User: The target is the ribosomal silencing factor RsfS from Clostridia, and the binder is a nanobody.

Target sequence: MTLDPGVLAETAVRAARSKKAYDIVVLNISTSSIMADNFLICTGRSTIHVKSIAEGIIEEIEKEAGLVPRLEGWRQAKWILMDYGSLIVHVFLEEDRKFYNLERLWGDAGKLGLARNE

Starting nanobody: QVQLVESGGGLVQAGDSLRLSCAASGRTFGSLASGWFRQALGKEREFVAVISWSTGRTYYTDSVKGRFTISRDNAKNTVYLQMNSLKPEDTAVYYCARLNLYLGLDIDGPSGYAYWGQGTQVTVSS

In silico complex, binder last:
């Protein structure tokens, strides 16, 4: 491995926290899928906040790891997806997070427990 | 809104090779991996191979390991299946598909795949 999956997830969590993201959850999906090692899921209060959280994560990961993501959903910002390979970051509006419910679909994957903003 | 188009199928002899291509047009959201499935006459559609777009990690059904290779070209939004040492039991319609993260974890079953091509026939005569 060229990069520790846990370190990348921790970097993203710190950035999400600094942008005041809500309900930050990390799911370890490495035993369940080849797609990634971890999902980071978090919530913003508005589309502007969702973009701000995503920008903070992009900046911090580029600074610390030199990585840029494949980015989806930026224009509408109801669900921004940032694909770093080993880590997939999901920044949602509350309503969209509840609707898609990735935690249920990918549930029983381990949680890192690094940050929750309850 | 994405269309997947397979090409490269045909009639060949046992032991021959074929290369299938699957080009995508349009956009998908949350499509993180692409797979190949096949369906022989009178049978259920079965998983063949899958590749992650970002990492290039792959997974194969046992019956094709060592003979088939899945690959992708991210710039062309295209996935390939190189099929070597073909056998009559490989005869099937081959479908490409895009795995979607909000459909679930099942990388080797069809329920996790949101978008499908129309298929290309591969026939291997003995």
């Amino acid at each position: 491995m060229t990069l520790d999956p846990g370190v990348l997830a921790e970097t993203a969590v710190r950035a999400a926290r600094s942008k005041k993201a809500y309900d930050i959850v990390v799911l370890n999906i490495s035993t369940s899928s080849i797609m990634a090692d971890n999902f980071l899921i978090c919530t913003g209060r508005s589309t502007i906040h969702v973009k701000s959280i995503a920008e903070g994560i992009i900046e911090e990961i580029e600074k610390e790891a030199g990585l840029v993501p494949r980015l989806e959903g930026w224009r509408q910002a109801k669900w921004i997806l940032m694909d770093y390979g080993s880590l997939i970051v999901h920044v949602f509006l509350e309503e969209d997070r509840k609707f898609y419910n990735l935690e249920r679909l990918w549930g029983d994957a381990g949680k890192l427990g690094l940050a929750r903003n309850e | 809104q994405v269309q997947l188009v397979e090409s490269g199928g045909g009639l060949v002899q046992a032991g021959d090779s074929l290369r299938l291509s699957c080009a995508a047009s349009g956009r998908t959201f949350g499509s993180l991996a692409s797979g190949w499935f096949r369906q022989a006459l009178g049978k259920e559609r079965e998983f063949v191979a899958v590749i992650s777009w970002s990492t290039g990690r792959t997974y194969y059904t046992d019956s094709v390991k060592g003979r088939f290779t899945i690959s992708r070209d991210n710039a062309k939004n295209t996935v390939y299946l190189q099929m070597n040492s073909l056998k009559p039991e490989d005869t099937a319609v081959y479908y490409c598909a895009r795995l979607n993260l909000y459909l679930g974890l099942d990388i080797d079953g069809p329920s996790g795949y949101a978008y499908w091509g129309q298929g290309t026939q591969v026939t291997v005569s003995s």

Where does the nanobody sit?

Model: It is modelled against a largely hydrophobic patch of the target: a loop carrying Ile34 and Met35, strands bearing Trp79, Leu81 and His90, and helical residues Tyr100, Leu102 and Trp106. The target's charged Asp37, Arg70, Glu72 and Asp83 also line the site. All structures and outcomes here are computed predictions, not measurements.

Numbering is sequential along each chain, with no antibody scheme. Each design makes one swap in the parent, meaning the best nanobody so far.

User: Tyr102 in the binder's CDR3 packs against target Trp79 and Tyr100. Is histidine in its place an improvement?

Model: No, it is predicted to be a big step backward, and the model cannot place the nanobody with confidence. The smaller, more polar ring probably covers these aromatic neighbours less well.

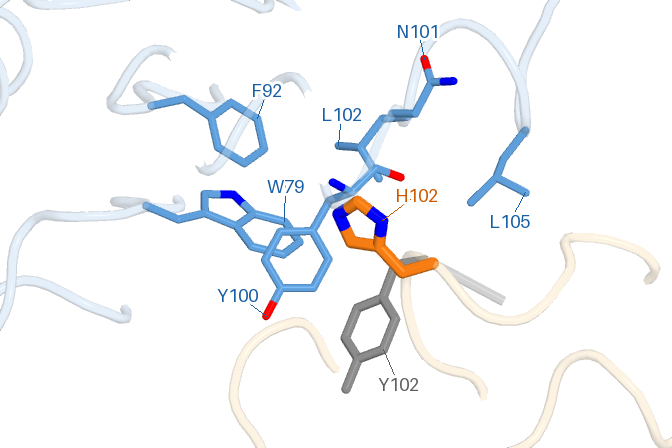
Histidine in place of Tyr102, overlaid on the parent's pose near target Trp79 and Tyr100, with the old side chain gray, the new one orange and target residues blue. The close-ups each come from a single predicted structure, whose polar contacts are dashed; the text goes by what most predictions agree on, which may be fewer bonds.

User: CDR3's Leu103 only grazes target Leu105. Explain what phenylalanine in its place does to binding.

Model: It severely impairs predicted binding, leaving no reliable pose. So slight an original contact doesn't explain the loss.

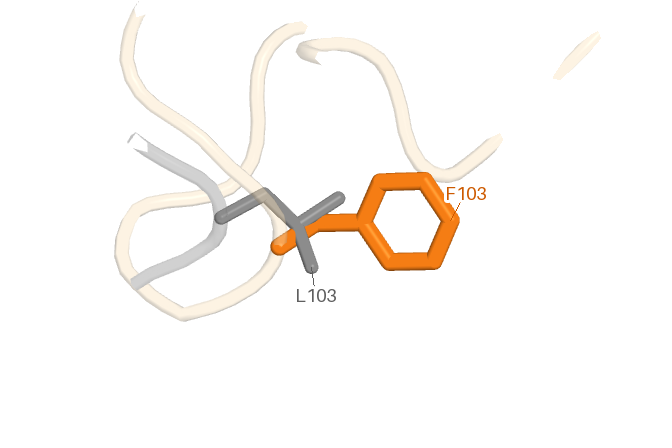
Phenylalanine in place of Leu103, overlaid on the parent's pose, with no target residue near enough to draw.

User: CDR3's Leu99 rests against target Met35. Weaker or stronger with phenylalanine in its place?

Model: Stronger, by the prediction. Phe99 keeps the Met35 contact and also reaches target Trp106. That added packing may contribute, though it doesn't show that a ring is required. This design becomes the parent.

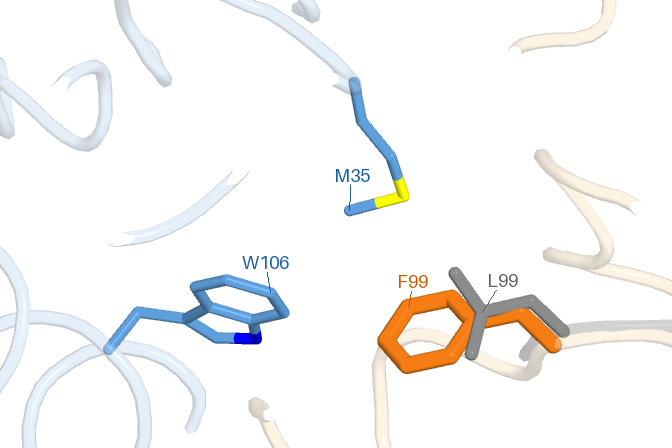
Phenylalanine in place of Leu99, with target Met35 and Trp106.

User: With asparagine in place of that Phe99, which touches both Met35 and Trp106, is the nanobody a weaker or stronger partner?

Model: Apparently neither: predicted binding is about the same. Asn99 only brushes Met35, but binder Leu101 now packs on target Trp106, and binder Arg27 no longer sits near the like charge of target Arg70. These shifts may offset the lost packing. The parent keeps Phe99.

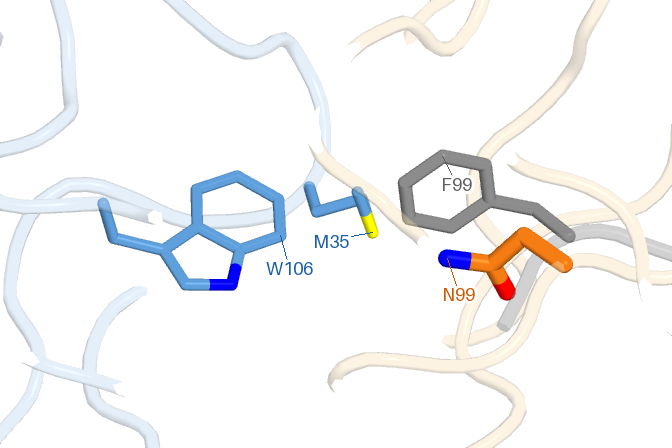
Asparagine in place of Phe99, with target Met35 and Trp106.

User: Ser54 in CDR2 hydrogen-bonds to target Asp83. Is tyrosine in its place bad news?

Model: Yes, predicted binding suffers. Tyr54 lies against target Asp83, Tyr84 and Gly85 and hydrogen-bonds to the backbone of target Val68, but the bond to Asp83 is gone. A small hydroxyl side chain beside that carboxylate seems worth more than the extra surface.

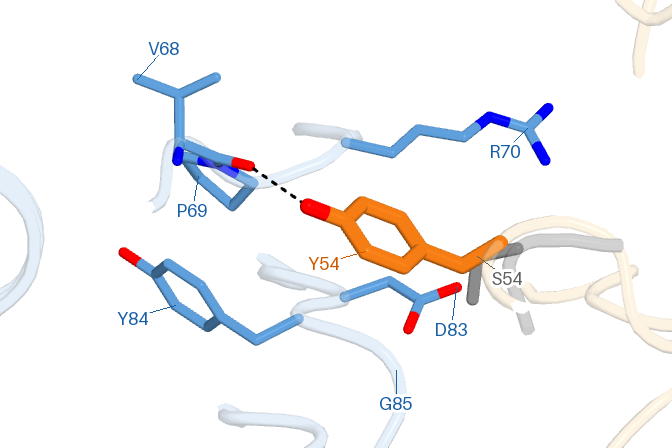
Tyrosine in place of Ser54, with target Val68, Asp83, Tyr84 and Gly85.

User: CDR3's Leu101 nestles against target Trp79, His90 and Leu102, and makes a backbone hydrogen bond to target Trp106. Does glutamine in its place improve on the parent?

Model: No, the prediction is a major setback. Gln101 keeps the backbone bond and packs on target Phe39, Trp79 and Trp106, but loses His90 and Leu102. CDR1's contacts shift too, with Gly30 losing its backbone bond to target Glu72. A polar amide probably suits this greasy pocket poorly.

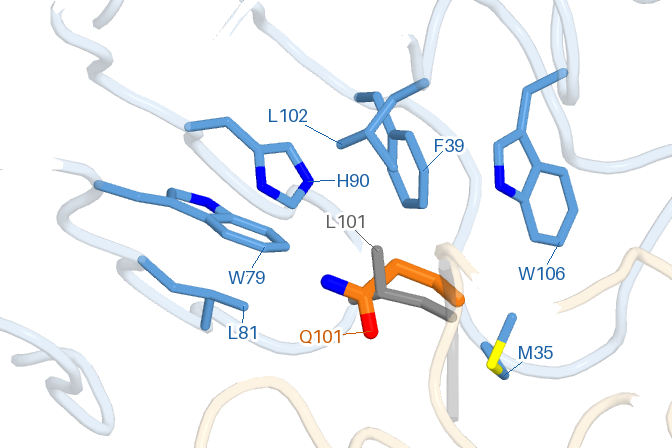
Glutamine in place of Leu101, with target Phe39, Trp79, His90, Leu102 and Trp106.

User: Phe29 in CDR1 spans target Glu72, Gly73, Trp79 and Leu81. What does valine in its place do?

Model: It impairs modelled binding. Val29 keeps the other contacts but no longer reaches Gly73. Although binder Leu32 picks up target Leu81, a short branched side chain likely cannot cover this surface as a broad ring does.

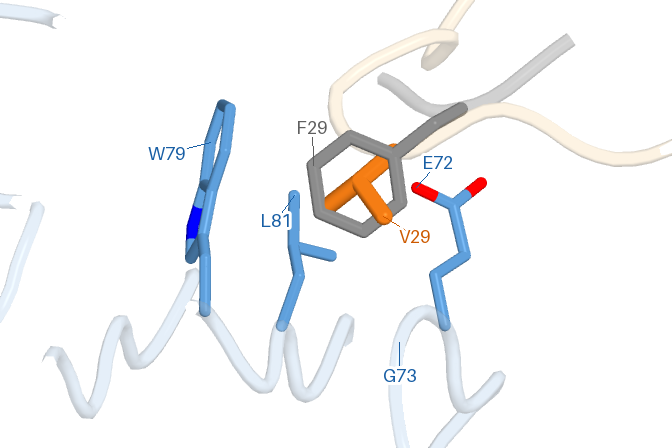
Valine in place of Phe29, with target Glu72, Gly73, Trp79 and Leu81.

User: CDR1's Ser31 makes only glancing contact with target Arg70. Weaker or stronger with arginine in its place?

Model: Much weaker in the prediction, and no dependable pose emerges. A long, positive side chain beside Arg70 plausibly brings both repulsion and crowding.

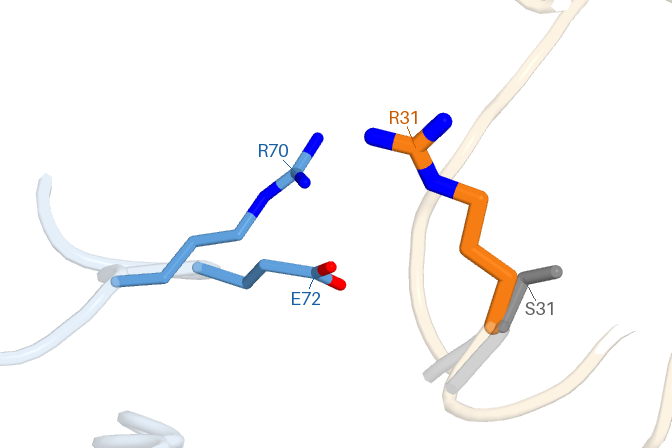
Arginine in place of Ser31, with target Arg70 and Glu72.

User: Back to Ser54, the hydrogen-bond partner of target Asp83. Does isoleucine in its place make a weaker or stronger partner?

Model: Far weaker, it appears, and the predicted placement becomes uncertain. Isoleucine has no hydroxyl to offer Asp83. Together with the tyrosine design, this suggests the position needs a small hydrogen-bond donor.

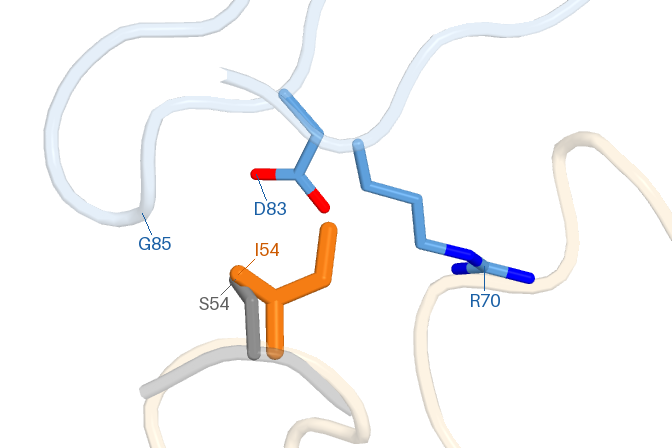
Isoleucine in place of Ser54, overlaid on the parent's pose near target Arg70, Asp83 and Gly85.

User: CDR2's Tyr59 just brushes target Ile34. Is phenylalanine in its place bad news for binding?

Model: No, the prediction is neutral. Phe59 makes the same light contact, so the hydroxyl seems to add little. Tyr59 stays in the parent.

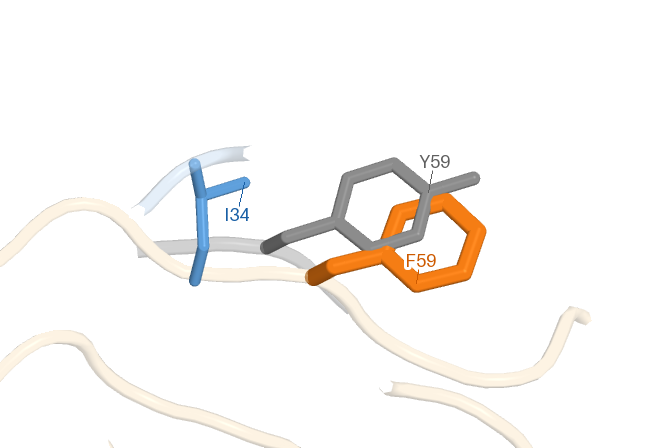
Phenylalanine in place of Tyr59, with target Ile34.

User: Is aspartate in place of Tyr102, which lies against target Trp79 and Tyr100, an improvement?

Model: No, it is computed to be far worse. Asp102 still touches Tyr100 but loses Trp79. As with histidine, a smaller and more polar side chain seems a poor substitute for tyrosine's ring against the tryptophan.

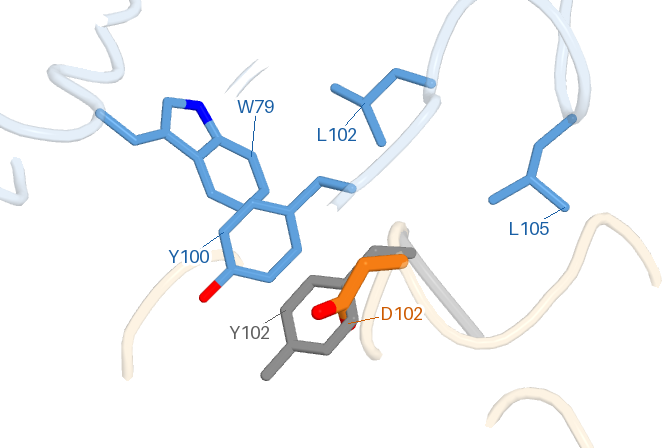
Aspartate in place of Tyr102, with target Trp79, Tyr100, Leu102 and Leu105.

User: Explain what tryptophan does in place of binder Leu103, with its faint contact to target Leu105.

Model: It lowers predicted binding, though less drastically than phenylalanine. Trp103 still only skims Leu105, so the contacts offer no explanation. Aromatic bulk here might disturb the shape of CDR3.

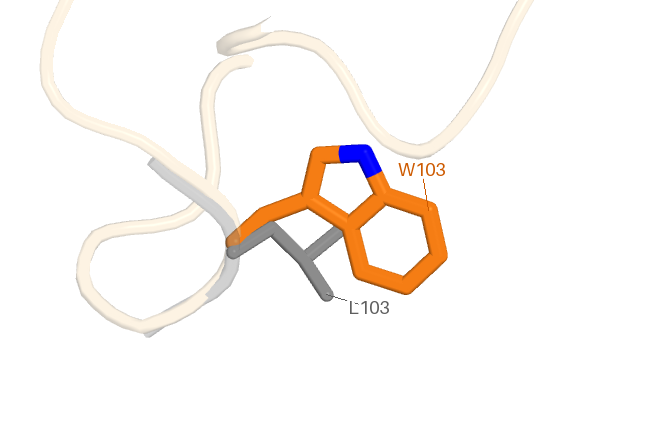
Tryptophan in place of Leu103, with no target residue near enough to draw.

User: Leu101 sits among target Trp79, His90 and Leu102, with its backbone bond to Trp106. Weaker or stronger with tyrosine in its place?

Model: Much weaker, according to the model. Tyr101 keeps those contacts, adds packing on target Met35, Phe39, Leu81 and Trp106, and hydrogen-bonds to His90, while binder Phe99 loses Trp106. The longer contact list may reflect crowding. Taken with glutamine, this suggests a pocket suited to a nonpolar side chain of leucine's size.

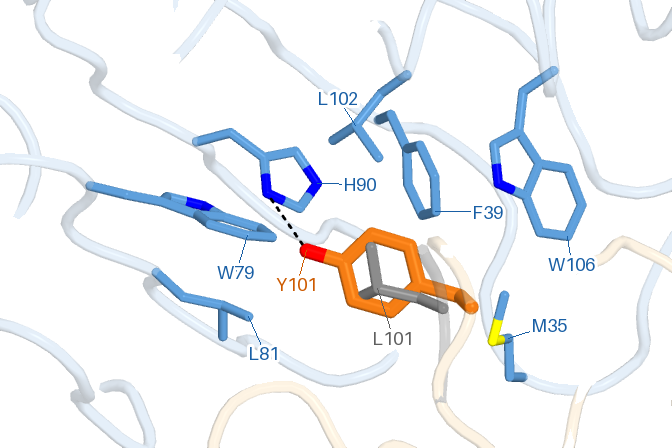
Tyrosine in place of Leu101, with target Met35, Phe39, Trp79, Leu81, His90, Leu102 and Trp106.

User: CDR2's Ser52 lightly touches target Ile34 and Met35. Is the design with glutamate in its place a weaker or stronger partner?

Model: Far weaker, the prediction suggests, with no trustworthy pose. A longer, charged side chain probably fits badly against this hydrophobic loop.

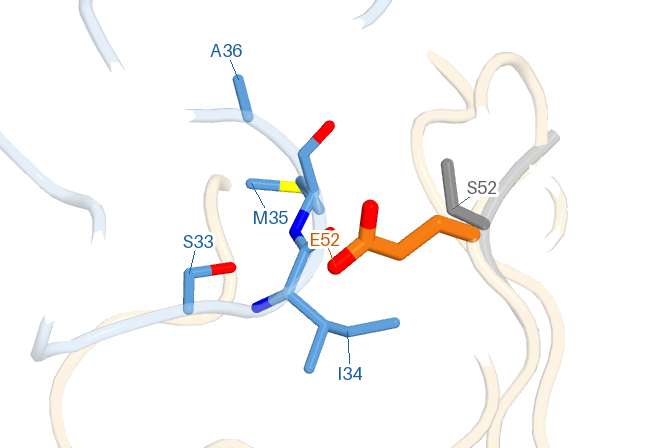
Glutamate in place of Ser52, overlaid on the parent's pose near target Ser33, Ile34, Met35 and Ala36.

User: Ala33 in CDR1 grazes target Met35. Is glycine in its place bad news?

Model: No, very good news: predicted binding rises sharply. Gly33 itself still only grazes Met35, but binder Ile107 now packs on that methionine, while binder Leu105 loses its contact with target Leu105. Removing the methyl group may let Met35 settle closer to CDR3, or give CDR1 useful flexibility. This design, with Gly33 and Phe99, becomes the parent.

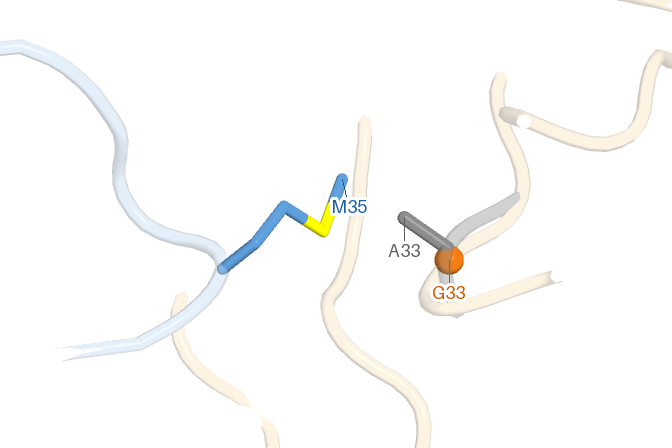
Glycine in place of Ala33, with target Met35.

User: CDR2's Ile51 has only marginal contact with target Ile34 and Met35. Is serine in its place an improvement on the new parent?

Model: No, it is a large predicted step backward. Ser51 has no consistent target contact. Binder Ser52 gains packing on Ile34 and Met35 and a bond to the Met35 backbone, while binder Thr55 leaves target Gly85. Isoleucine here usually faces the nanobody's core, so the swap may loosen CDR2's support.

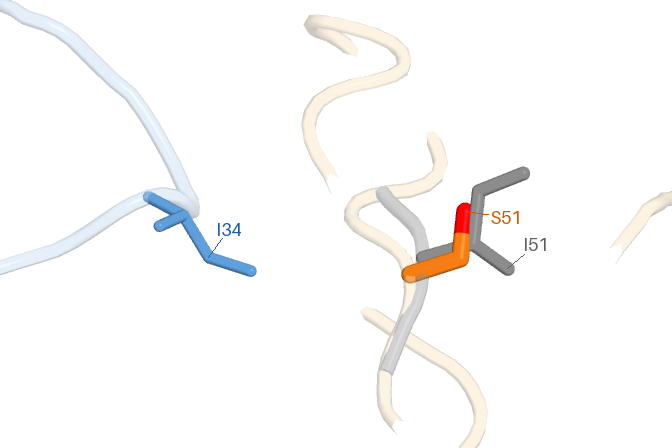
Serine in place of Ile51, with target Ile34.

User: CDR2's Arg57 lies along target Ile34 and forms a salt bridge with target Asp37. What does leucine in its place do?

Model: It badly impairs predicted binding, and the model finds no convincing pose. Leucine could offer Ile34 a hydrophobic surface but cannot pair with Asp37, so the lost salt bridge is the likely cause.

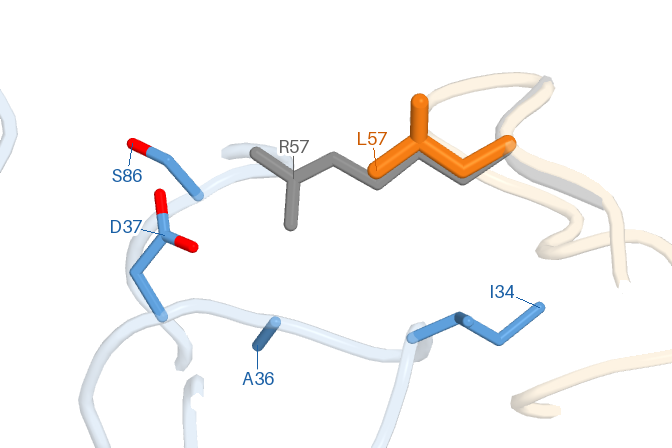
Leucine in place of Arg57, overlaid on the parent's pose near target Ile34 and Asp37.

User: Weaker or stronger with glycine in place of Ser52, which skims target Ile34 and Met35?

Model: Weaker, as modelled. Gly52 makes the same light contacts, and binder Thr55 gains a bond to the Ile34 backbone, but binder Ile107 loses Met35. Serine may be small enough to fit while steadying CDR2 better than glycine does.

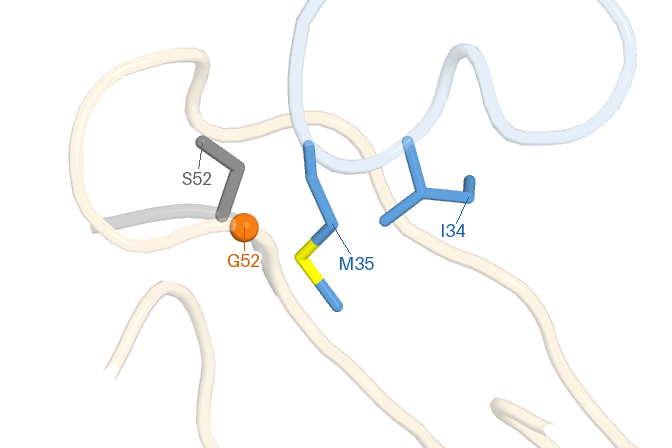
Glycine in place of Ser52, with target Ile34 and Met35.

User: Which design is best overall?

Model: The one with glycine in place of Ala33 and phenylalanine in place of Leu99. It is predicted to bind far better than the starting nanobody, with a confidently modelled interface.

Final nanobody: QVQLVESGGGLVQAGDSLRLSCAASGRTFGSLGSGWFRQALGKEREFVAVISWSTGRTYYTDSVKGRFTISRDNAKNTVYLQMNSLKPEDTAVYYCARFNLYLGLDIDGPSGYAYWGQGTQVTVSS

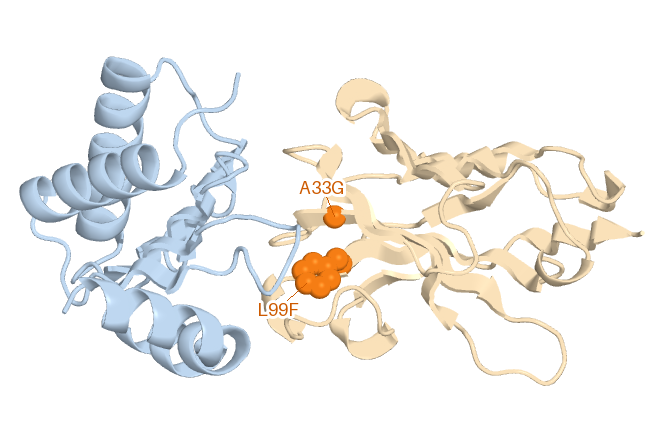
The final complex, with the target pale blue, the binder pale orange and the positions changed from the start as orange spheres.

User: What does this target want from a binder?

Model: The predictions favor well-fitted hydrophobic packing around target Trp79: broad aromatic rings at binder Phe29 and Tyr102, and a medium-sized nonpolar side chain at Leu101, whose backbone bonds to target Trp106. Around target Met35, they favor glycine at binder position 33, with Ile107 and Phe99 packing on the methionine, although asparagine does about as well at 99.

They also favor keeping CDR2's polar anchors, the small donor Ser54 for target Asp83 and the positive Arg57 for target Asp37. Binder Ile51, Ser52 and Leu103 are best left alone despite their light contacts, while position 59 accepts tyrosine or phenylalanine.

The swaps to avoid, by these predictions, put arginine at binder position 31 beside target Arg70, glutamate or glycine at 52, bulk at 54, aromatic rings at 101 or 103, polar side chains at 101, or smaller ones at 29 or 102. Added contacts count for little when the side chain's size or polarity doesn't suit the site.